# Minibinder variants against an Actinomycetes NAD(P)H-binding protein

A loop valine stood out on the target, an NAD(P)H-binding protein from Actinomycetes bacterium: the first and third helices of the 85-residue starting minibinder converged on it. All structures and binding changes here came from computation on predicted interfaces, and none was measured.

Target: MSDSFNEGVRMSRIVVFGGSGYAGQHIVAEAVKRGHEVTSVTRSEPATPVVGAQHVTGSIYDAELLAQLSLDADVFLSSVPSHSGGQQLPSALPHLVEICIKHGIRFGVIGGAGSLLVEEGGLELRVAFADVLPAESMPEINTHAELLQDLRDTPSEFDWFFLSPALAFGAHVPGEHLHVYRIGGDVMLKDAEGNSAISGTDFADAVLDELEHHTHRRARFSVAY

Starting binder: FLEEIAQAAKQFLDELHAAETIDGKLDVQFKFRAIFKGMVEEAEDGSPPKALALEKLQKVTIALQPWQKFKHMKENGGNGDNYEF

Folding the sequences together gives this model.
Amino acid sequence: MSDSFNEGVRMSRIVVFGGSGYAGQHIVAEAVKRGHEVTSVTRSEPATPVVGAQHVTGSIYDAELLAQLSLDADVFLSSVPSHSGGQQLPSALPHLVEICIKHGIRFGVIGGAGSLLVEEGGLELRVAFADVLPAESMPEINTHAELLQDLRDTPSEFDWFFLSPALAFGAHVPGEHLHVYRIGGDVMLKDAEGNSAISGTDFADAVLDELEHHTHRRARFSVAY
Amino acid sequence: FLEEIAQAAKQFLDELHAAETIDGKLDVQFKFRAIFKGMVEEAEDGSPPKALALEKLQKVTIALQPWQKFKHMKENGGNGDNYEF
């Protein structure tokens, strides 16, 4: 008797680059909880590794490591900053495209909110609010926006998604696990009060729901309450 | 009333740019959020001043998130490889 009628979860082999970061740690934990085979890749040994995940010390910029990981992966998920050790995430994209297409790997990016539109047909947040944003944050914000455009220009065989969090998202506002969220496209989601927020745990639910349901291909989408 | 709201918005930007510390930047934002909230409450429903005050309140409210995130990361040993926005 097959139990396929009763299971909504399929096991995937997921590689999370930046798995010790704020978003990454929640994603790794949720993926393990759902029964996926999870490899967390970080530049240094984490003080508190997620139980049930494999840990690899390495970099998304290491071509030999990517080749090794690609032999047994269904998904590469980037949860790294756009700048690291003098390198920028767009510089890794050509090789990621090549290896993911070769091995049939889906590529996901935990992106930034700065490329979300203020309104339909309007400006990106990073442009509309440039005069009030921290100058020190602009390289990270702008480079994630550049990466999104680079992803759009990749070959049609490259199966990617870019997930923008809500504006209020991160360790400074961890929130609670509410078990709900809304899905948007390019326009920033706002609640009735004009706020854009999501917790780390609900964001991780949205990531894993996308990995399991495959509702976005070669697209950016966003999640918020 | 419109002129008063526009002047407050200009003063917000001037004070924000003049503040030299992260805490100073945040204090300016909290100050003007309160000012714009008061202007929204004072304005007549459906009026042009209400729409303008709401726009300026939204701008300050949106800006607070990246600044609070930036402060949090500096206080917790941020290194320049930080994930932003």
């Amino acid at each position: 008797m097959s139990d396929s009628f009763n299971e909504g979860v399929r096991m995937s082999r997921i590689v999370v680059f930046g798995g010790s970061g704020y978003a990454g740690q929640h994603i790794v934990a949720e993926a393990v909880k759902r029964g996926h085979e999870v490899t967390s890749v970080t530049r240094s040994e984490p003080a508190t590794p997620v139980v049930g995940a494999q840990h690899v010390t390495g970099s998304i910029y290491d071509a030999e490591l990517l080749a090794q990981l690609s032999l047994d992966a269904d998904v590469f998920l980037s949860s790294v900053p756009s700048h690291s050790g003098g390198q920028q995430l767009p510089s890794a994209l050509p090789h990621l495209v090549e290896i993911c297409i070769k091995h049939g790997i889906r590529f996901g990016v935990i992106g930034g909110a700065g490329s979300l539109l203020v309104e339909e047909g309007g400006l990106e947040l990073r442009v509309a609010f440039a005069d009030v944003l921290p100058a020190e944050s602009m390289p990270e914000i702008n480079t994630h926006a550049e990466l999104l455009q680079d992803l759009r220009d990749t070959p049609s065989e490259f199966d990617w998604f870019f997930l923008s969090p809500a504006l209020a998202f991160g360790a400074h506002v961890p929130g609670e696990h509410l078990h709900v969220y809304r899905i948007g496209g390019d326009v920033m989601l706002k609640d009735a009060e004009g706020n854009s927020a999501i917790s780390g745990t609900d964001f991780a639910d949205a990531v894993l729901d996308e990995l399991e349901h495959h509702t976005h291909r070669r697209a950016r989408f966003s999640v918020a309450y | 009333f419109l002129e008063e709201i526009a002047q407050a918005a200009k003063q917000f930007l001037d004070e924000l740019h003049a503040a030299e510390t992260i805490d100073g930047k945040l204090d300016v934002q909290f100050k003007f959020r309160a000012i714009f909230k008061g202007m929204v409450e004072e304005a007549e429903d459906g009026s042009p001043p209400k729409a303008l005050a709401l726009e300026k309140l939204q701008k300050v409210t949106i800006a607070l998130q990246p600044w609070q995130k930036f402060k949090h990361m500096k206080e917790n040993g941020g290194n320049g490889d930080n994930y932003e926005f």

That valine, target V132, lay near target F129, L133 and P134. The binder's third helix also reached target L167 and H172, and its C-terminal tail made further contacts. Each variant was built on the running best, initially the starting binder. All changes were to the binder, and residues numbered above 85 always belong to the target.

(1) K59→I/Q68→S/K69→L altered the third helix. K59 had lain against target F129 and V132 and formed a salt bridge with D131, while K69 and, faintly, Q68 touched H172. For this variant, predicted association with the target was on par with the running best, which was kept. Binder I59 retained only F129, L69 still met H172, and L57 and Q58 gained contacts at E193 and A192. The salt bridge seemed dispensable, or its loss was offset.

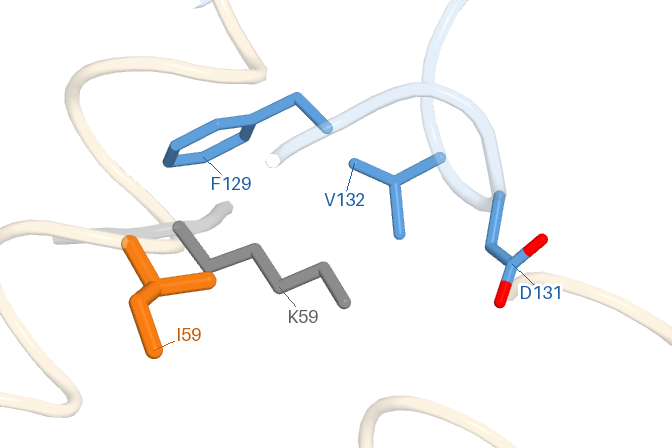
K59→I beside target F129, D131 and V132, with the old side chain gray, the new one orange and target residues blue. Here and below, any dashes link polar atoms that lie close in one sampled model; some don't hold up in repeat predictions, and the text doesn't count them.

(2) In I62→Y/Q65→Y/K69→Q, the original isoleucine had contacted target F129 and L167, the glutamine L167, A168 and H172, and the lysine H172. The prediction was essentially unchanged binding, and the changes were dropped. Binder Y62 added M188 and a hydrogen bond to the G194 backbone, whereas Y65 lost the glutamine's hydrogen bond to H172. Gain and loss may have cancelled.

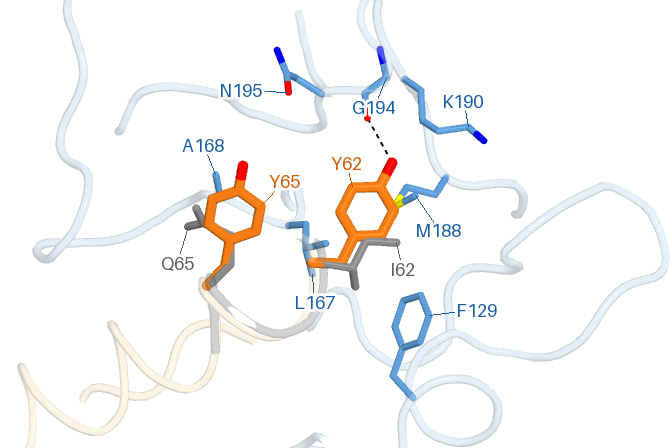
I62→Y and Q65→Y near target F129, L167, A168, M188 and G194.

(3) F12→V/H17→N/Q58→W spanned two helices. F12 had rested on target V132, H17 had hydrogen-bonded to the D131 backbone, and Q58 had grazed K190. The computed effect on binding was unfavorable. Binder W58 spread across V118, F129, M188, K190 and G194, but V12 and N17 made no lasting contact. Shortening the first-helix side chains may have cost more than the tryptophan supplied.

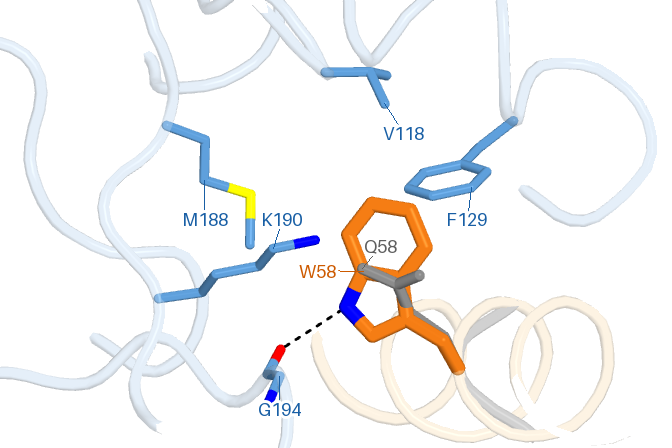
Q58→W among target V118, F129, M188, K190 and G194.

(4) Q65→L/F70→K/D81→N replaced a hydrogen-bond partner of target H172, a ring lying on P134 and E136, and a salt-bridge partner of target R43. Modelled association was disfavored relative to the running best. Both polar links disappeared, although binder K70 paired with E136 and N81 met target Y22. The new charge pair apparently did not repay the combined losses.

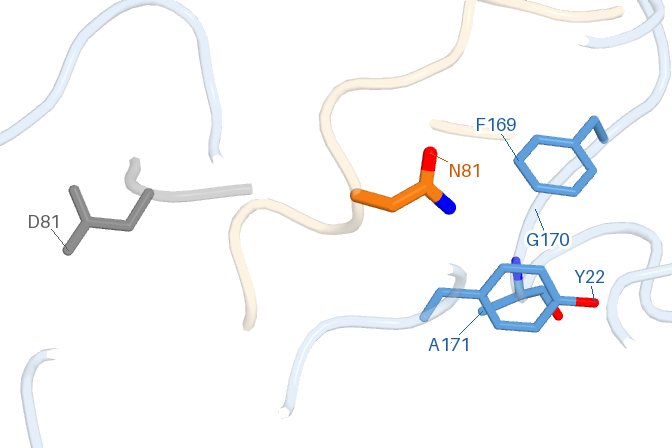
D81→N near target Y22, F169, G170 and A171, with the old binder laid onto the new pose.

(5) Before K59→H/W67→T/D81→S, K59 and D81 had formed salt bridges with target D131 and R43, and W67 had covered L133 and P134 while hydrogen-bonding to the V132 backbone. The variant was predicted to reduce binding greatly. It could not be placed reliably on the target, so its contacts were unknown. Losing the broad tryptophan ring was a plausible cause, though that change was never tested alone.

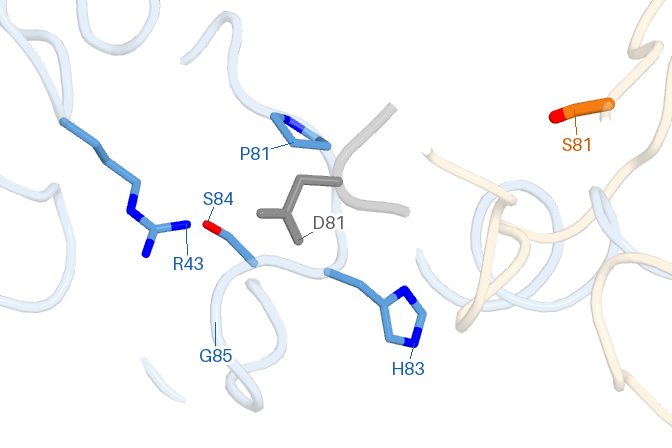
D81→S near target R43, P81 and H83, with the variant laid onto the earlier design's pose.

(6) Q58→W/N82→Y/F85→Y changed two residues with only marginal contacts, along with F85, which had nestled among target A113, G114, L125, I141 and L167. No appreciable effect on binding was computed, and the running best stood. The pose shifted, taking binder Y82 to target A23 and F169, and binder Y85 to target V80 and P81. The tryptophan repeated its contacts from variant 3, again without a net benefit.

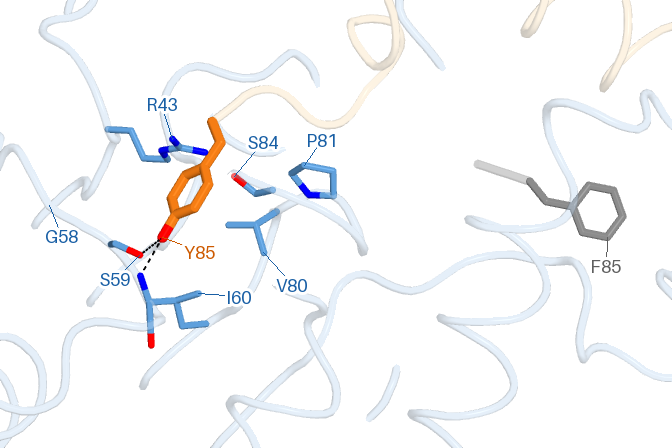
F85→Y near target R43, V80 and P81, with the old binder laid onto the new pose.

(7) In L16→I/E84→H/F85→A, L16 had touched target V132, E84 had lacked a stable partner, and F85 had occupied the patch around L125 and I141. Predicted association matched that of the running best, which was retained. In a shifted pose, binder I16 kept V132, H84 formed a backbone hydrogen bond with G112, and A85 met F169. The tail seemed able to rearrange around the loss of its terminal ring.

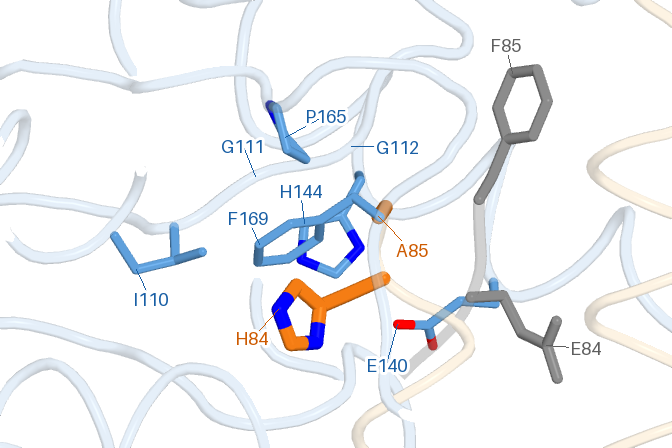
E84→H and F85→A near target I110, G112 and F169.

(8) H17→Y/K69→S/F70→V involved residues that had contacted the target's D131 backbone, H172, and the P134 and E136 pair, respectively. The prediction was weaker binding. Binder Y17 preserved the hydrogen bond and V70 kept both neighbors, but S69 scarcely reached H172. Smaller side chains probably covered this surface less well, and variant 4 had likewise given up the ring of binder F70.

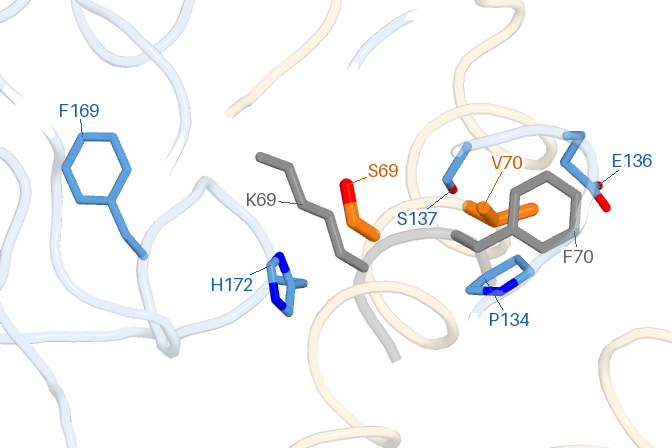
F70→V and K69→S beside target P134, E136 and H172.

(9) L13→F/Q58→A/K59→R altered two peripheral residues and the lysine lying against target F129, D131 and V132. The modelled effect on binding was unfavorable. Binder F13 met D131, A58 had no stable contact, and R59 kept the salt bridge, but both R59 and F12 lost V132. Poorer coverage of the valine, with little nonpolar contact in exchange, may have contributed.

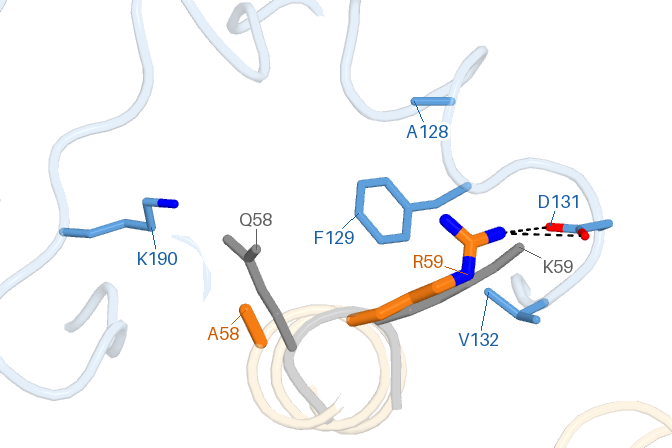
K59→R and Q58→A near target F129, D131, V132 and K190.

(10) K59→F/Y83→D/E84→D changed the same lysine, a tyrosine resting on target I110 and H144, and an unengaged glutamate. Predicted association was favored over the running best, and this variant took its place. Binder F59 lay on F129 and V132 without the salt bridge, and a shifted pose brought D83 and D84 to target G18 and R43. Binder K37, L57 and Q58 engaged E193, while F12 and A63 left V132. An aromatic ring plausibly suited the nonpolar patch, but its share could not be separated from the tail's.

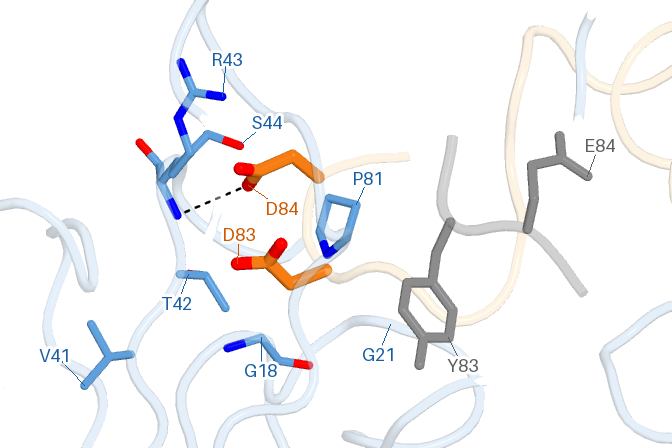
Y83→D and E84→D near target G18 and R43, with the old binder laid onto the new pose.

(11) Of the residues changed in A34→D/P48→D/N82→D, only N82 had held a contact, with target P81. The added acids were predicted to do essentially nothing to binding and were not kept. Binder D82 merely brushed target S20, G21 and P81. Binder K37 lost its salt bridge to E193, suggesting that this pair was not essential.

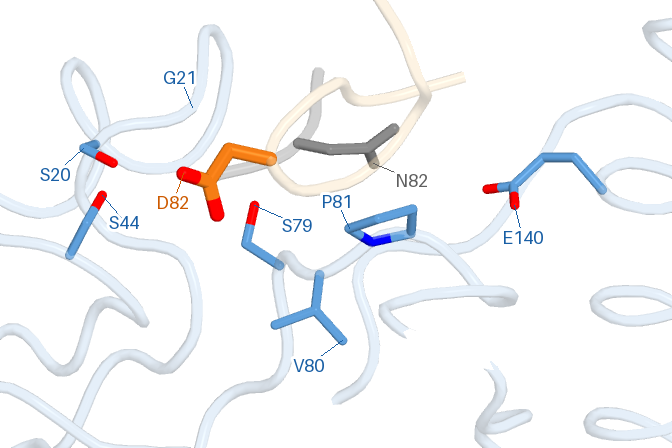
N82→D near target S20, G21 and P81.

(12) In L13→A/L16→I/I62→Y, both leucines had faced target V132, L13 only loosely, and I62 had sat among L125, F129, L167, M188, K190 and G194. The computed effect on binding was unfavorable. Binder Y62 hydrogen-bonded to the G194 backbone but lost L125 and K190, and K37, L57 and Q58 all left E193. Tyrosine had been tolerated in variant 2, so its bulk may have suited this pose less well, although the leucine changes could also have mattered.

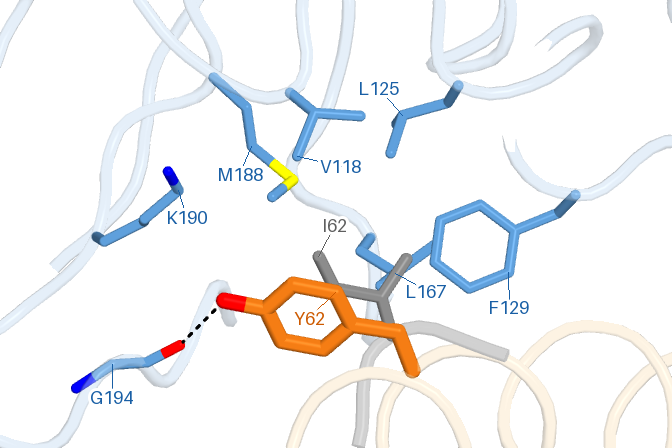
I62→Y among target L125, F129, L167, M188 and G194.

(13) P66→Y/D83→Y/D84→P replaced a third-helix proline touching target L133 and the tail aspartates at target G18 and R43. The variant was predicted to enhance binding and became the running best. Binder Y66 reached L125, L133, I141 and L167. The pose shifted, with binder Y83 on A171 and H172, P84 on F169, and Q65 hydrogen-bonded to the G194 and S196 backbones. The ring at position 66 probably filled a hydrophobic hollow, and removing proline may have steadied the helix, but no change was isolated.

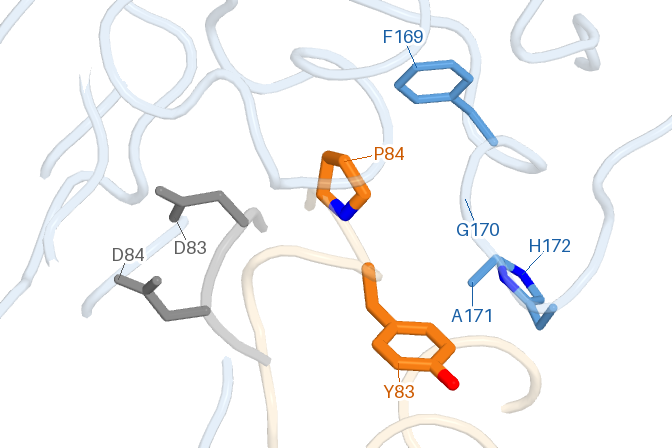
D83→Y and D84→P beside target F169, A171 and H172, with the old binder laid onto the new pose.

(14) Before K37→L/A63→G/F85→Y, K37 had paired with target E193, A63 had touched F129, and F85 had contacted A113, S137 and I141. Modelled association was disfavored relative to the running best. Binder L37 lost contact, G63 only skimmed V132, and Y85 moved to a backbone hydrogen bond with target A23. Binder L57 and Q58 also lost contacts at E193 and A192. A looser hold on that loop, a more flexible helix or the displaced tail could each have been responsible.

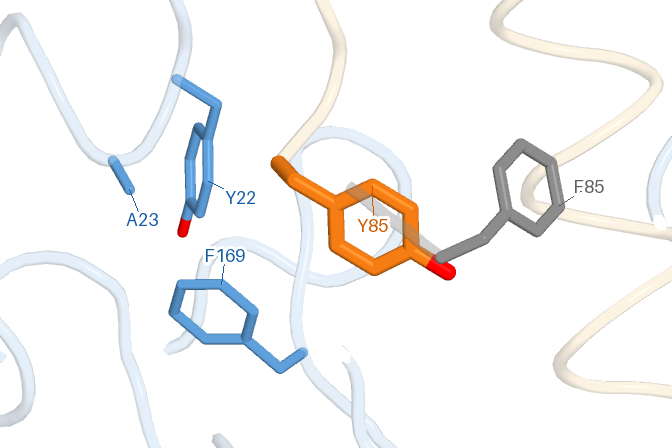
F85→Y near target Y22, A23 and F169, with the old binder laid onto the new pose.

(15) K37→R/L54→K/Q65→N changed the salt-bridge partner of target E193, a leucine grazing A192, and the glutamine bonded to the G194 and S196 backbones. The predicted effect on binding was unfavorable. Binder R37 kept the salt bridge, K54 made no stable contact, and N65 retained only L167. Asparagine, one methylene shorter, probably could not reach the loop's backbone.

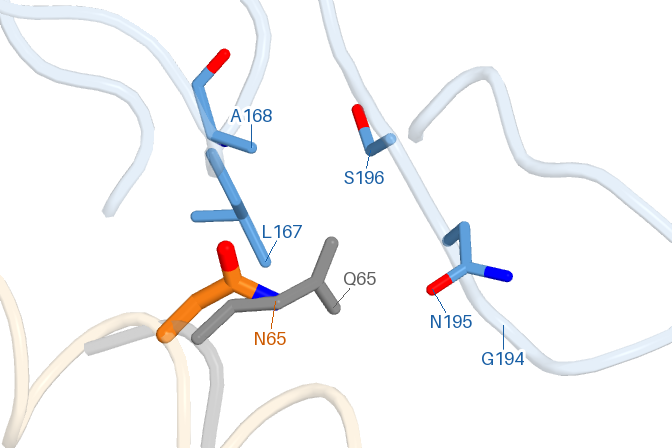
Q65→N beside target L167, G194, N195 and S196.

Variant 13 was the best overall, with a confidently modelled interface and far better predicted binding than the start. Its net changes were K59→F/P66→Y/E84→P, since position 83 had returned to tyrosine.

Final binder: FLEEIAQAAKQFLDELHAAETIDGKLDVQFKFRAIFKGMVEEAEDGSPPKALALEKLQFVTIALQYWQKFKHMKENGGNGDNYPF

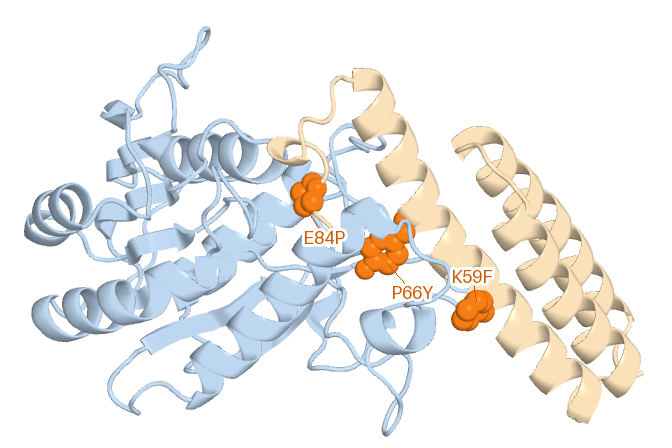
The final complex, with the target pale blue, the binder pale orange and side chains that differ from the start as orange spheres.

The predictions favored a binder whose third helix covered the target's nonpolar surface at L125, F129, V132, L133, P134, I141 and L167. That meant aromatic side chains at binder positions 59, 66, 67 and 70, and a compact hydrophobic one at 62. Binder Q58, T61 and Q65 supplied hydrogen bonds to the backbone of the target loop from A192 to S196, with position 65 apparently needing glutamine's reach. The tail adopted several poses and fared best with Y83, P84 and F85.

The predictions disfavored variants that removed the rings at binder positions 67 or 70, shortened 65, placed glycine at 63 or trimmed 12 and 17 together. Extra bulk at 58 or 62 and added acids away from the interface brought no evident gain. Because every variant combined changes, these preferences remain inferences.